# Nanobody mutations against a YCII-related domain-containing protein

The starting design was a 126-residue nanobody modelled against a YCII-related domain-containing protein from Alphaproteobacteria. All structures and binding effects here were computed, not measured.

Target: MAMKTFLALYMGSDTPMDPSSLSDETKTKGMAAWGQWMADHAAAVVDGGGPLGKTKKTGADGVSDIRNRVAGYVIVRAESHEAAAAMFENHPHFAIFPGDSVEIMERLPVPGQG

Starting nanobody: QVQLVESGGGLVQPGGSLRLSCAASGSISGIYVVGWYRQAPGKQRELVAHISNRGTTGYADSVKGRFTISRDNAKNTVYLQMNSLKPEDTAVYYCNELGGWIRDWLNGNGGGGRSWGQGTQVTVSS

In silico complex, binder last:
């Protein structure tokens, strides 16, 4: 089966997470769990991702500042959308850190691209 | 805080080989996945190879079959063996923890700081 590429977005809560509000125990457990997640899925990772900053929206009426709760991302390969979503079950983003969820979308092929 | 330092770059002819080293300042046991990245002038930095603490590897399509990543935990070093080098492999090469931005974020850098080394220049020209 051909592998498909997925964009996974780390979704935050209504309030941006502040690392200074986390206990040392939470930071230690979360960092270890995140590292372990990366190691467990190393063969599937295309882009290790990173945090994302504030959002500007450029639309027909010009540029404005908005908030869409996207806090970070990672890009992975999987055989199916279901398989990609399963990779993030119990992910430390929401299981240890106070993140909300991970939203996973296929990066669809662009026609004519090799 | 473990730092990663790149070395082994140089000038080679097309078809040549180089071995890059990514040396850790201490134990690499806490660095779960190490990646080699490259950045050519005017281009974005790209991941070319990575290796987990359990030896699982991954490669960008552009280097598969030509590059081999390996990890020597006793020497706290990750290597990138680059064979059959081409002019398009010319870049500054960096090593870093894959997903390591979480460490910077937890340490109060807001996740915007980058713990990148100087890199090592690889130049492939005839």
């Amino acid at each position: 089966m051909a592998m498909k590429t997925f964009l996974a977005l780390y979704m935050g809560s209504d309030t941006p997470m502040d690392p200074s509000s986390l206990s040392d125990e939470t930071k230690t457990k979360g960092m270890a769990a995140w590292g372990q997640w990366m190691a467990d899925h190393a063969a599937a990772v295309v882009d290790g991702g990173g945090p994302l900053g504030k959002t500007k929206k450029t639309g027909a009426d010009g540029v404005s500042d908005i908030r869409n709760r996207v806090a970070g991302y990672v890009i992975v390969r999987a055989e199916s959308h279901e398989a990609a979503a399963a990779m993030f079950e119990n992910h430390p983003h929401f299981a240890i850190f106070p993140g909300d969820s991970v939203e996973i979308m296929e990066r669809l092929p662009v026609p004519g691209q090799g | 805080q473990v730092q990663l330092v790149e070395s082994g770059g140089g000038l080679v002819q097309p078809g040549g080989s180089l071995r890059l080293s990514c040396a850790a300042s201490g134990s690499i046991s806490g660095i779960y996945v190490v990646g080699w990245y490259r950045q050519a002038p005017g281009k974005q930095r790209e991941l070319v190879a990575h290796i987990s603490n359990r030896g699982t590897t991954g490669y960008a399509d552009s280097v598969k079959g030509r590059f081999t990543i390996s990890r020597d935990n006793a020497k706290n070093t990750v290597y990138l063996q680059m064979n059959s080098l081409k002019p398009e492999d010319t870049a500054v090469y960096y090593c870093n923890e894959l997903g390591g931005w979480i460490r910077d974020w937890l340490n109060g850098n807001g996740g915007g700081g980058r713990s990148w080394g100087q890199g090592t220049q690889v130049t492939v020209s005839s």

Numbering is sequential along each chain, not by antibody convention. The binder's CDR1 and CDR2 lay along a target helix, around Gly35 to Ala43, with a salt bridge from binder Arg54 to target Asp40. CDR3 covered target Met31, Trp34, Phe97 and the loop from Gly48 to Pro51.

## V33L

Binder Val33, in CDR1, rested against target Met38 and Ala39. Relative to the starting design, V33L made a much poorer predicted binder. No reliable binding position emerged, perhaps because leucine fitted badly against the helix.

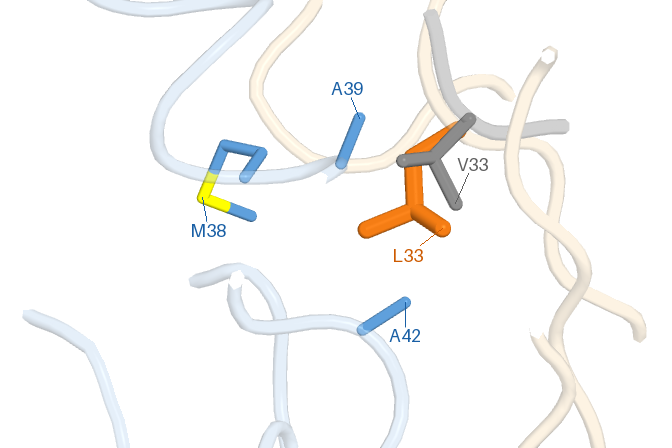
V33L beside target Met38, Ala39 and Ala42, with the old side chain gray, the new one orange and target residues blue. Here and below, any dashes link polar atoms that lie close in one sampled model; some don't hold up in repeat predictions, and the text doesn't count them.

## Y32F/V33A

Binder Tyr32 touched target Gly35, Gln36 and Ala39, next to the binder's Val33. Judged against the starting design, Y32F/V33A sharply diminished predicted binding. The complex could not be modelled confidently; losing either the hydroxyl or valine's bulk may have mattered.

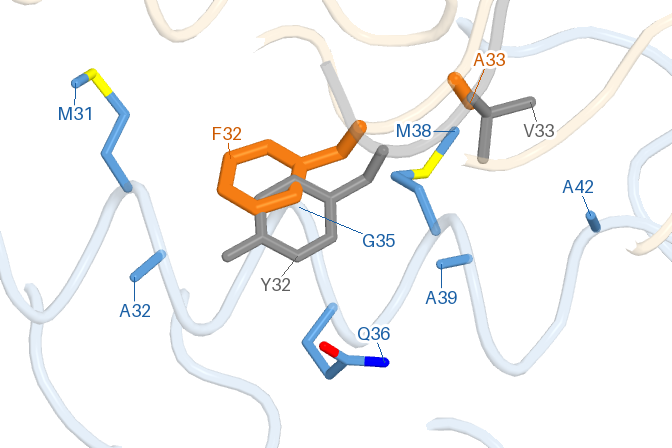
Y32F/V33A near target Gly35, Gln36, Met38 and Ala39.

## V33F/T56D/W105F

Besides Val33, this variant changed binder Thr56, which touched target Ala42 and Ala43, and binder Trp105, which touched target Met17 and Pro19. Predicted binding went far down, with no dependable placement. A ring crowding the helix or a charge beside the alanines could be responsible. The starting design remained the best.

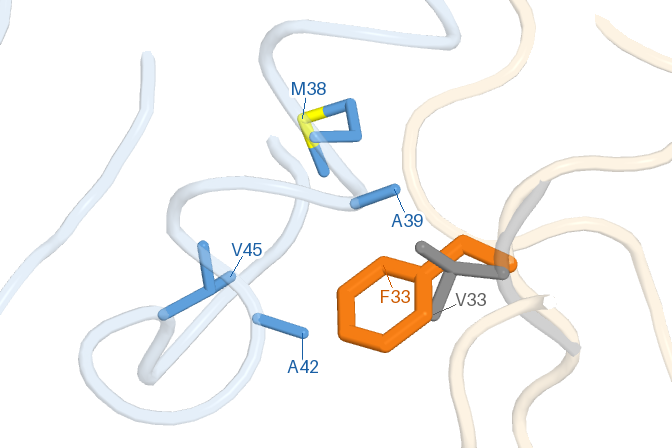
V33F near target Met38, Ala39 and Ala42, with the variant laid onto the earlier design's pose.

## G58Y

Binder Gly58, in CDR2, had no lasting target contact. Relative to the starting design, G58Y made a better predicted binder and was carried forward. Tyrosine reached target Val46, and binder His50 gained a hydrogen bond to the target's Val45 backbone. The ring probably covered hydrophobic surface that glycine had left bare.

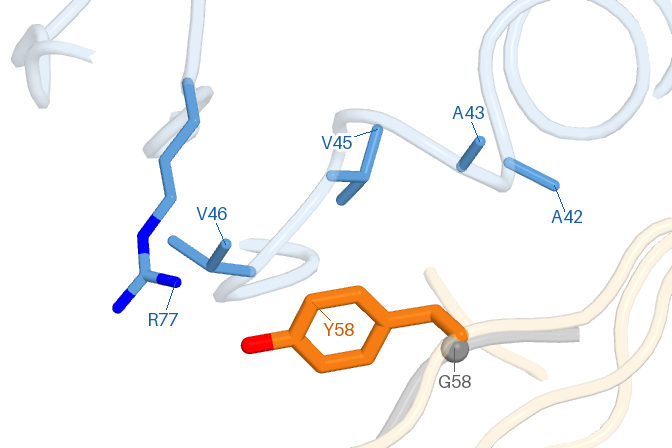
G58Y near target Ala43, Val45 and Val46.

## R103W

Binder Arg103, in CDR3, lay against target Met31. Judged against the best design so far, R103W diminished predicted binding and was dropped. Tryptophan still touched Met31, but neighboring contacts shifted: despite gains elsewhere, binder Trp101 lost target Trp34 and binder Trp105 lost target Pro19. The bulky ring may have unsettled the loop.

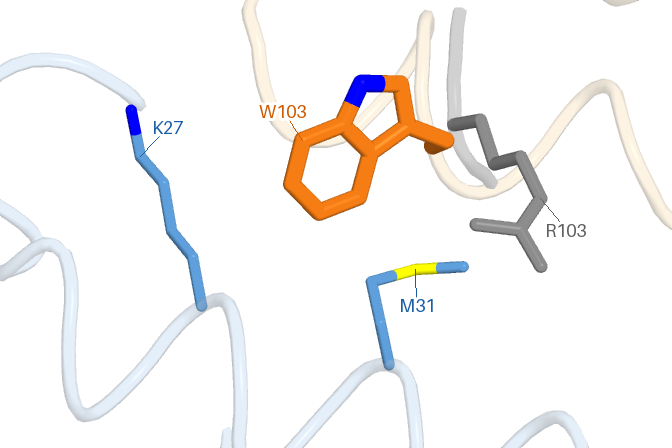
R103W beside target Lys27 and Met31.

## V33I/L106F

Binder Val33 touched target Met38 and Ala39, while binder Leu106 touched target Lys27, Met31 and Phe97. With V33I/L106F, predicted binding fell steeply. Ile33 kept valine's partners, but Phe106 left Met31 and reached target Leu22 and Trp34. Binder Leu98 lost target Val45, and binder Trp105 lost target Pro19, suggesting that added bulk displaced CDR3.

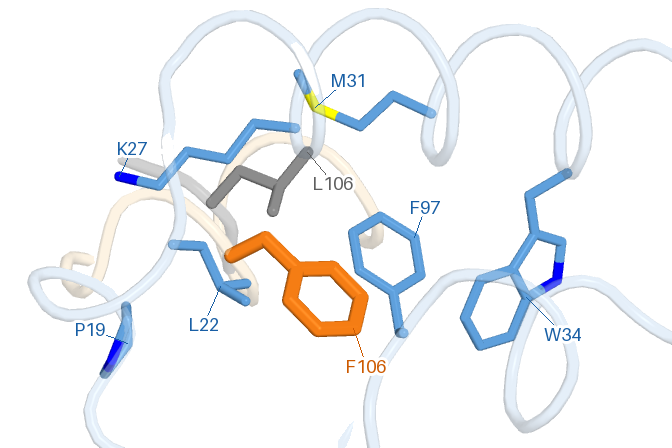
L106F among target Leu22, Lys27, Met31, Trp34 and Phe97.

## N107Q

Binder Asn107 had no persistent target contact. Relative to the best design so far, N107Q made a roughly equivalent predicted binder and was not kept. Glutamine found no steady partner either, which probably explains the indifference.

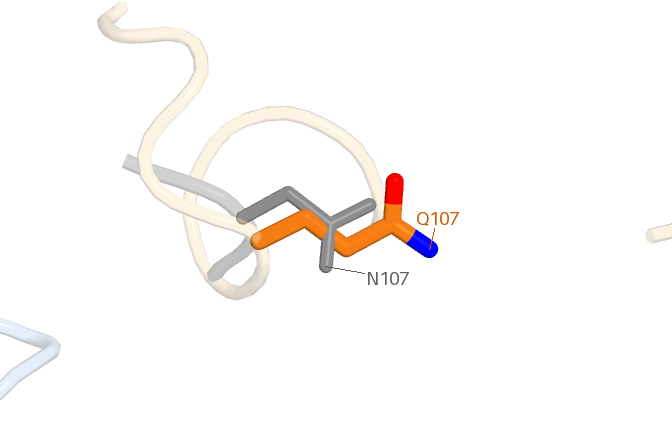
N107Q, with no target residue close enough to draw.

## Y58F

Binder Tyr58 leaned on target Val46. Judged against the best design so far, Y58F brought essentially no change in predicted binding, so tyrosine stayed. Phenylalanine touched target Ala43 and Val46, suggesting that the ring mattered more than its hydroxyl.

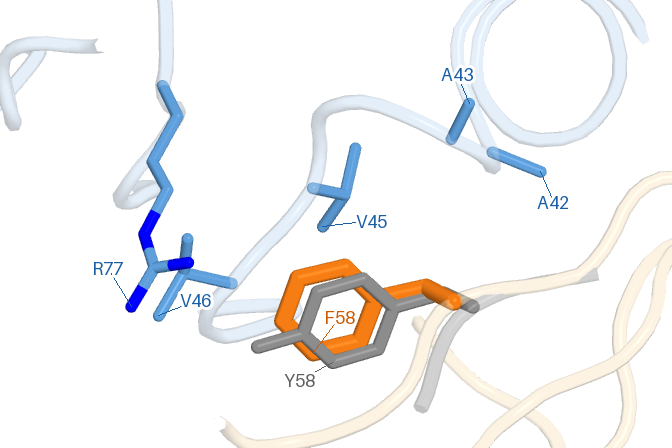
Y58F near target Ala43, Val45 and Val46.

## L98V/W105I

Binder Leu98 touched target Met38, Val45 and Gly48, and binder Trp105 touched target Met17 and Pro19. With L98V/W105I, predicted binding went up, and both mutations were carried forward. Val98 kept only Met38, Ile105 moved to target Pro51, and binder Lys64 came near the like-charged target Arg77. These contacts do not explain the gain, though smaller side chains may have let CDR3 settle better.

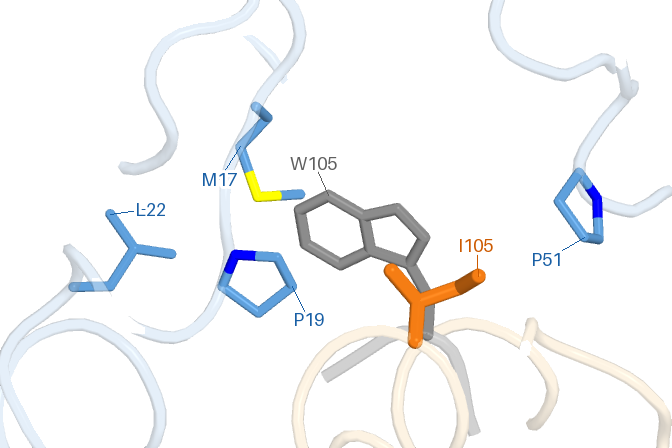
W105I near target Met17, Pro19 and Pro51.

## Y32W/I105A

Binder Tyr32 lay along target Gly35, Gln36 and Ala39, and binder Ile105 met target Pro51. Relative to the best design so far, Y32W/I105A made a much poorer predicted binder. Trp32 shifted to target Met31 and Gly35, while Ala105 only grazed target Pro19. Binder Val33 lost target Ala39, and binder Val98 lost target Met38. Either mutation could have loosened the fit.

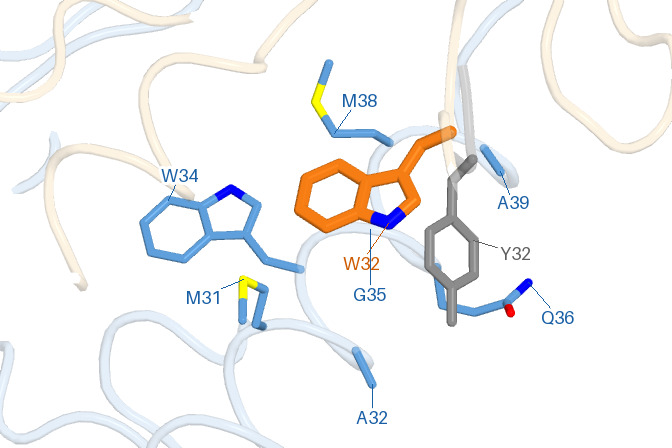
Y32W near target Met31, Gly35, Gln36 and Ala39.

## S52R/V98A/G99S

Binder Ser52 touched target Ala39, binder Val98 touched target Met38, and binder Gly99 brushed target Met38 and Gly48. Judged against the best design so far, S52R/V98A/G99S greatly diminished predicted binding. The binder could not be placed reliably. Crowding at 52 or 99, or lost packing at 98, were plausible causes.

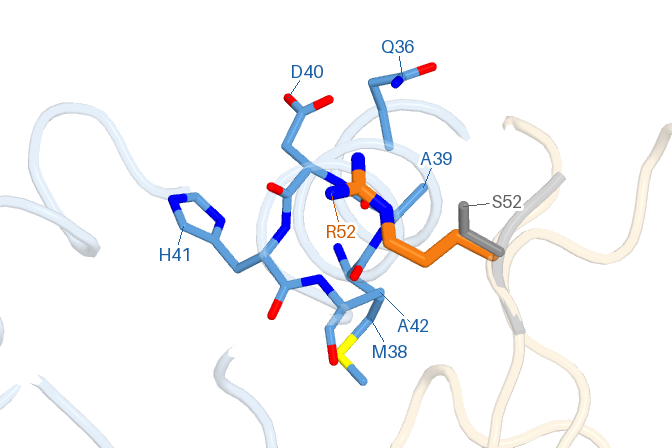
S52R near target Ala39, Asp40 and Ala42, with the variant laid onto the earlier design's pose.

## T56I/L106I/N107Q

Binder Thr56 touched target Ala42 and Ala43. Binder Leu106 touched target Met31 and Phe97, with its backbone hydrogen-bonded to target Lys27, while binder Asn107 had no steady partner. With T56I/L106I/N107Q, predicted binding rose, and all three were kept.

Ile56 retained both alanines, Ile106 lay against Lys27, Met31 and Phe97, and Gln107 reached Met31. Better nonpolar packing was a plausible reason. N107Q had been neutral alone in an earlier design, but no single mutation could be credited.

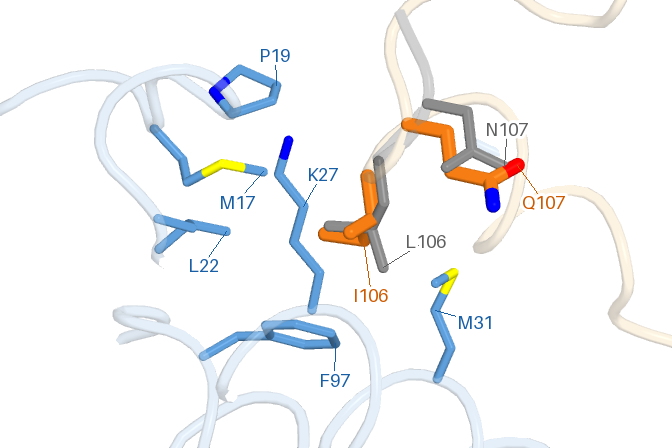
L106I/N107Q near target Lys27, Met31 and Phe97.

## W101N/R103I

Binder Trp101 nestled among target Tyr10, Trp34, Gly49, Gly50 and Pro51, hydrogen-bonding to the target backbone at Gly48 and Gly49. Binder Arg103 touched target Met31. Relative to the best design so far, W101N/R103I made a far poorer predicted binder. No trustworthy complex emerged. Asparagine probably could not fill tryptophan's space, although R103I may have contributed.

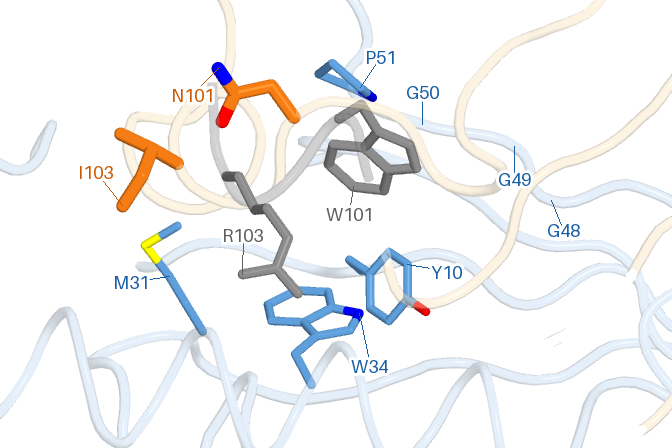
W101N/R103I near target Tyr10, Met31, Trp34 and Gly49.

## W101F/I106L

Binder Trp101 occupied that same site, and binder Ile106 touched target Lys27, Met31 and Phe97. Judged against the best design so far, W101F/I106L strongly diminished predicted binding. Both new side chains kept their nonpolar partners, but Phe101 made no hydrogen bonds to the glycines, and binder Gln107 lost Met31. Since earlier designs had tolerated Leu106, the missing indole NH was the likelier cause.

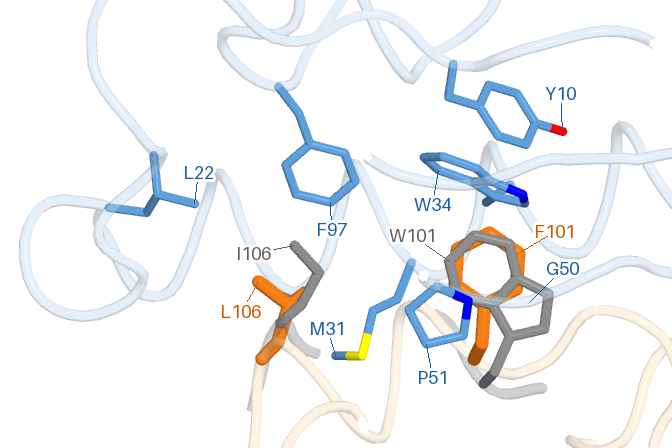
W101F/I106L near target Tyr10, Met31, Trp34, Pro51 and Phe97.

## Y32I/S52Y/Y58F

Binder Tyr32 and Ser52 both touched target Ala39, and binder Tyr58 now covered target Ala43 and Val46. With Y32I/S52Y/Y58F, predicted binding dropped sharply, leaving the binder's placement uncertain. Y58F had been neutral earlier, so suspicion fell on the ring lost at 32 or the one added at 52.

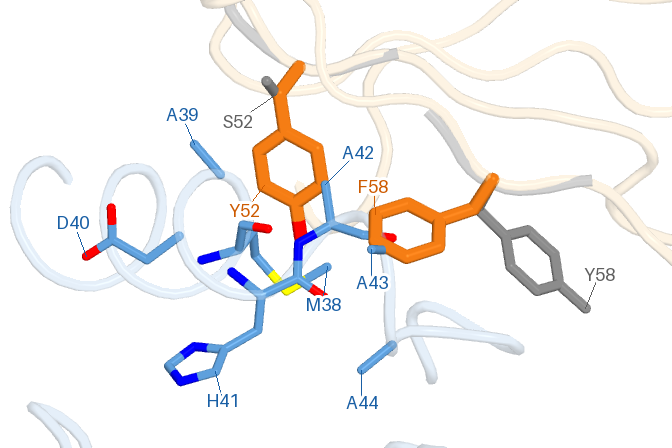
S52Y/Y58F near target Ala39, Ala42 and Ala43, with the variant laid onto the earlier design's pose.

## I56L/V98Y

Binder Ile56 sat against target Ala42 and Ala43, and binder Val98 against target Met38. Relative to the best design so far, I56L/V98Y made a much poorer predicted binder. No convincing arrangement was found. Tyrosine may have been too large for a position that had accepted leucine and valine, though I56L was not tested separately.

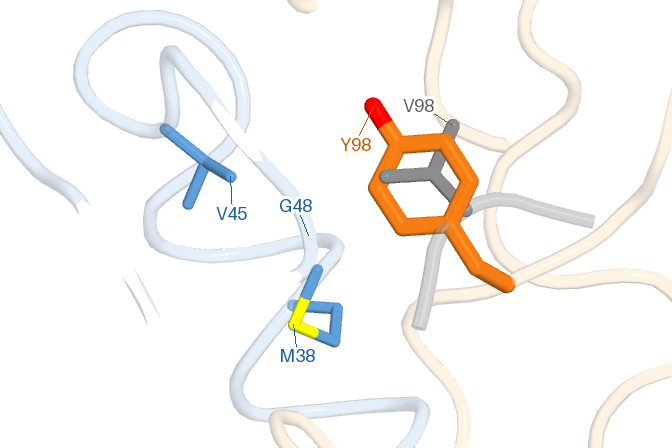
V98Y near target Met38, Val45 and Gly48, with the variant laid onto the earlier design's pose.

## S52A/R103Q

Binder Ser52 touched target Ala39, and binder Arg103 touched target Met31. Judged against the best design so far, S52A/R103Q greatly diminished predicted binding. Both replacements kept those partners, and binder His50 and Ile56 even gained contacts, so the contacts left this loss unexplained.

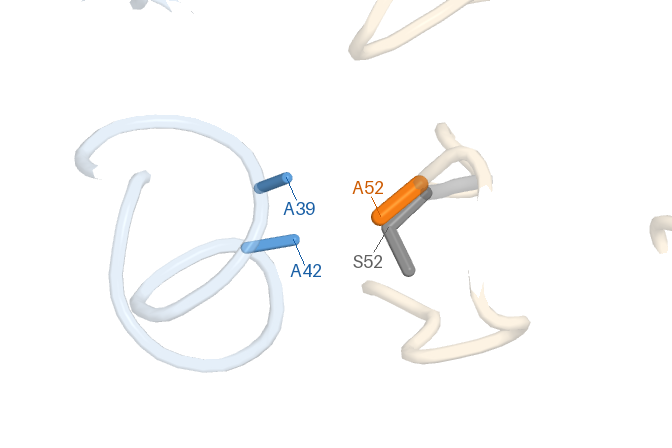
S52A beside target Ala39 and Ala42.

## W101F/I102Y

Binder Trp101 was hydrogen-bonded to the target's glycine loop, and binder Ile102 touched target Trp34. With W101F/I102Y, predicted binding went far down. Tyr102 still met Trp34, while Phe101 again preserved the packing without the hydrogen bonds. This reinforced the case for the indole NH without isolating it.

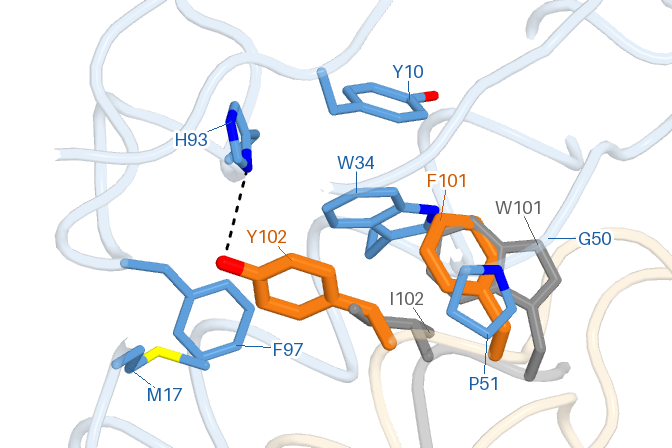
W101F/I102Y near target Tyr10, Trp34, Gly50 and Pro51.

## W101K/I105W

Binder Trp101 and Ile105 both touched target Pro51. Relative to the best design so far, W101K/I105W made a far poorer predicted binder, with no reliable placement. Earlier designs had accommodated Trp105, so a flexible, charged lysine in the largely nonpolar site at 101 was the likelier problem.

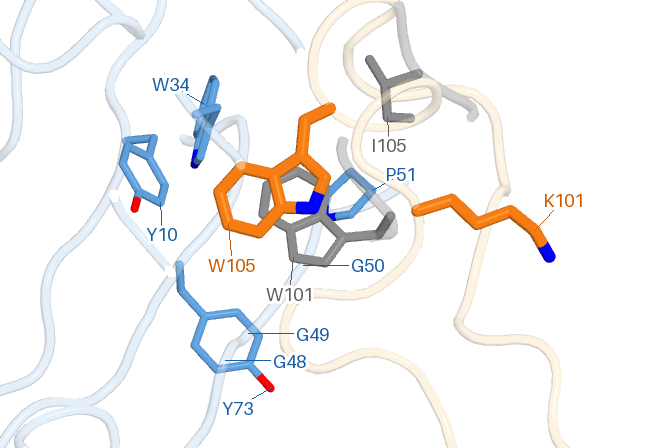
W101K/I105W near target Tyr10, Trp34, Gly49 and Pro51.

## The resulting design

The best design overall carried T56I/G58Y/L98V/W105I/L106I/N107Q. It was predicted to bind far better than the start, through a confidently modelled interface that included a salt bridge from framework Asp61 to target Arg77.

Final nanobody: QVQLVESGGGLVQPGGSLRLSCAASGSISGIYVVGWYRQAPGKQRELVAHISNRGITYYADSVKGRFTISRDNAKNTVYLQMNSLKPEDTAVYYCNEVGGWIRDIIQGNGGGGRSWGQGTQVTVSS

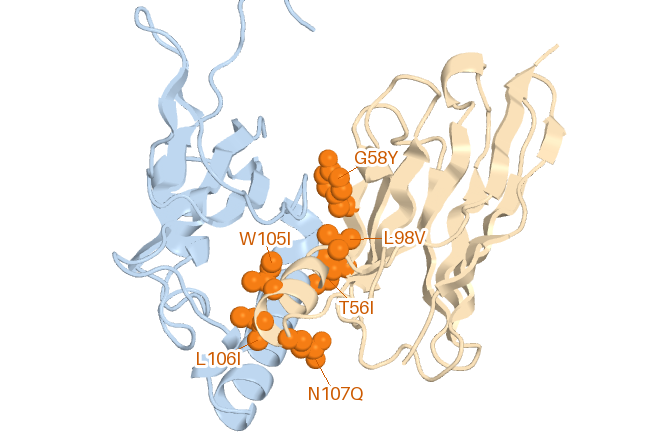
The final complex, with the target pale blue, the binder pale orange and side chains differing from the start as orange spheres.

## What this target wants from a binder

The predictions favored tryptophan at binder position 101, lying against target Tyr10, Trp34 and Pro51 and hydrogen-bonding to the glycine loop. Along the target helix, they favored keeping binder Tyr32, Val33 and Ser52, and the final design retained the polar contacts of binder His50 and Arg54. Binder position 58 suited an aromatic ring, tyrosine or phenylalanine, over target Val46.

Elsewhere the models favored moderate, branched hydrophobic side chains: valine at binder position 98 and isoleucine at 56, 102, 105 and 106, with Arg103 and Gln107 beside target Met31. They disfavored replacing binder Trp101, Val33 or Arg103, and introducing aromatic bulk at 52, 98 or 106. Most of this evidence came from combined mutations; only V33L and R103W showed a predicted loss in isolation.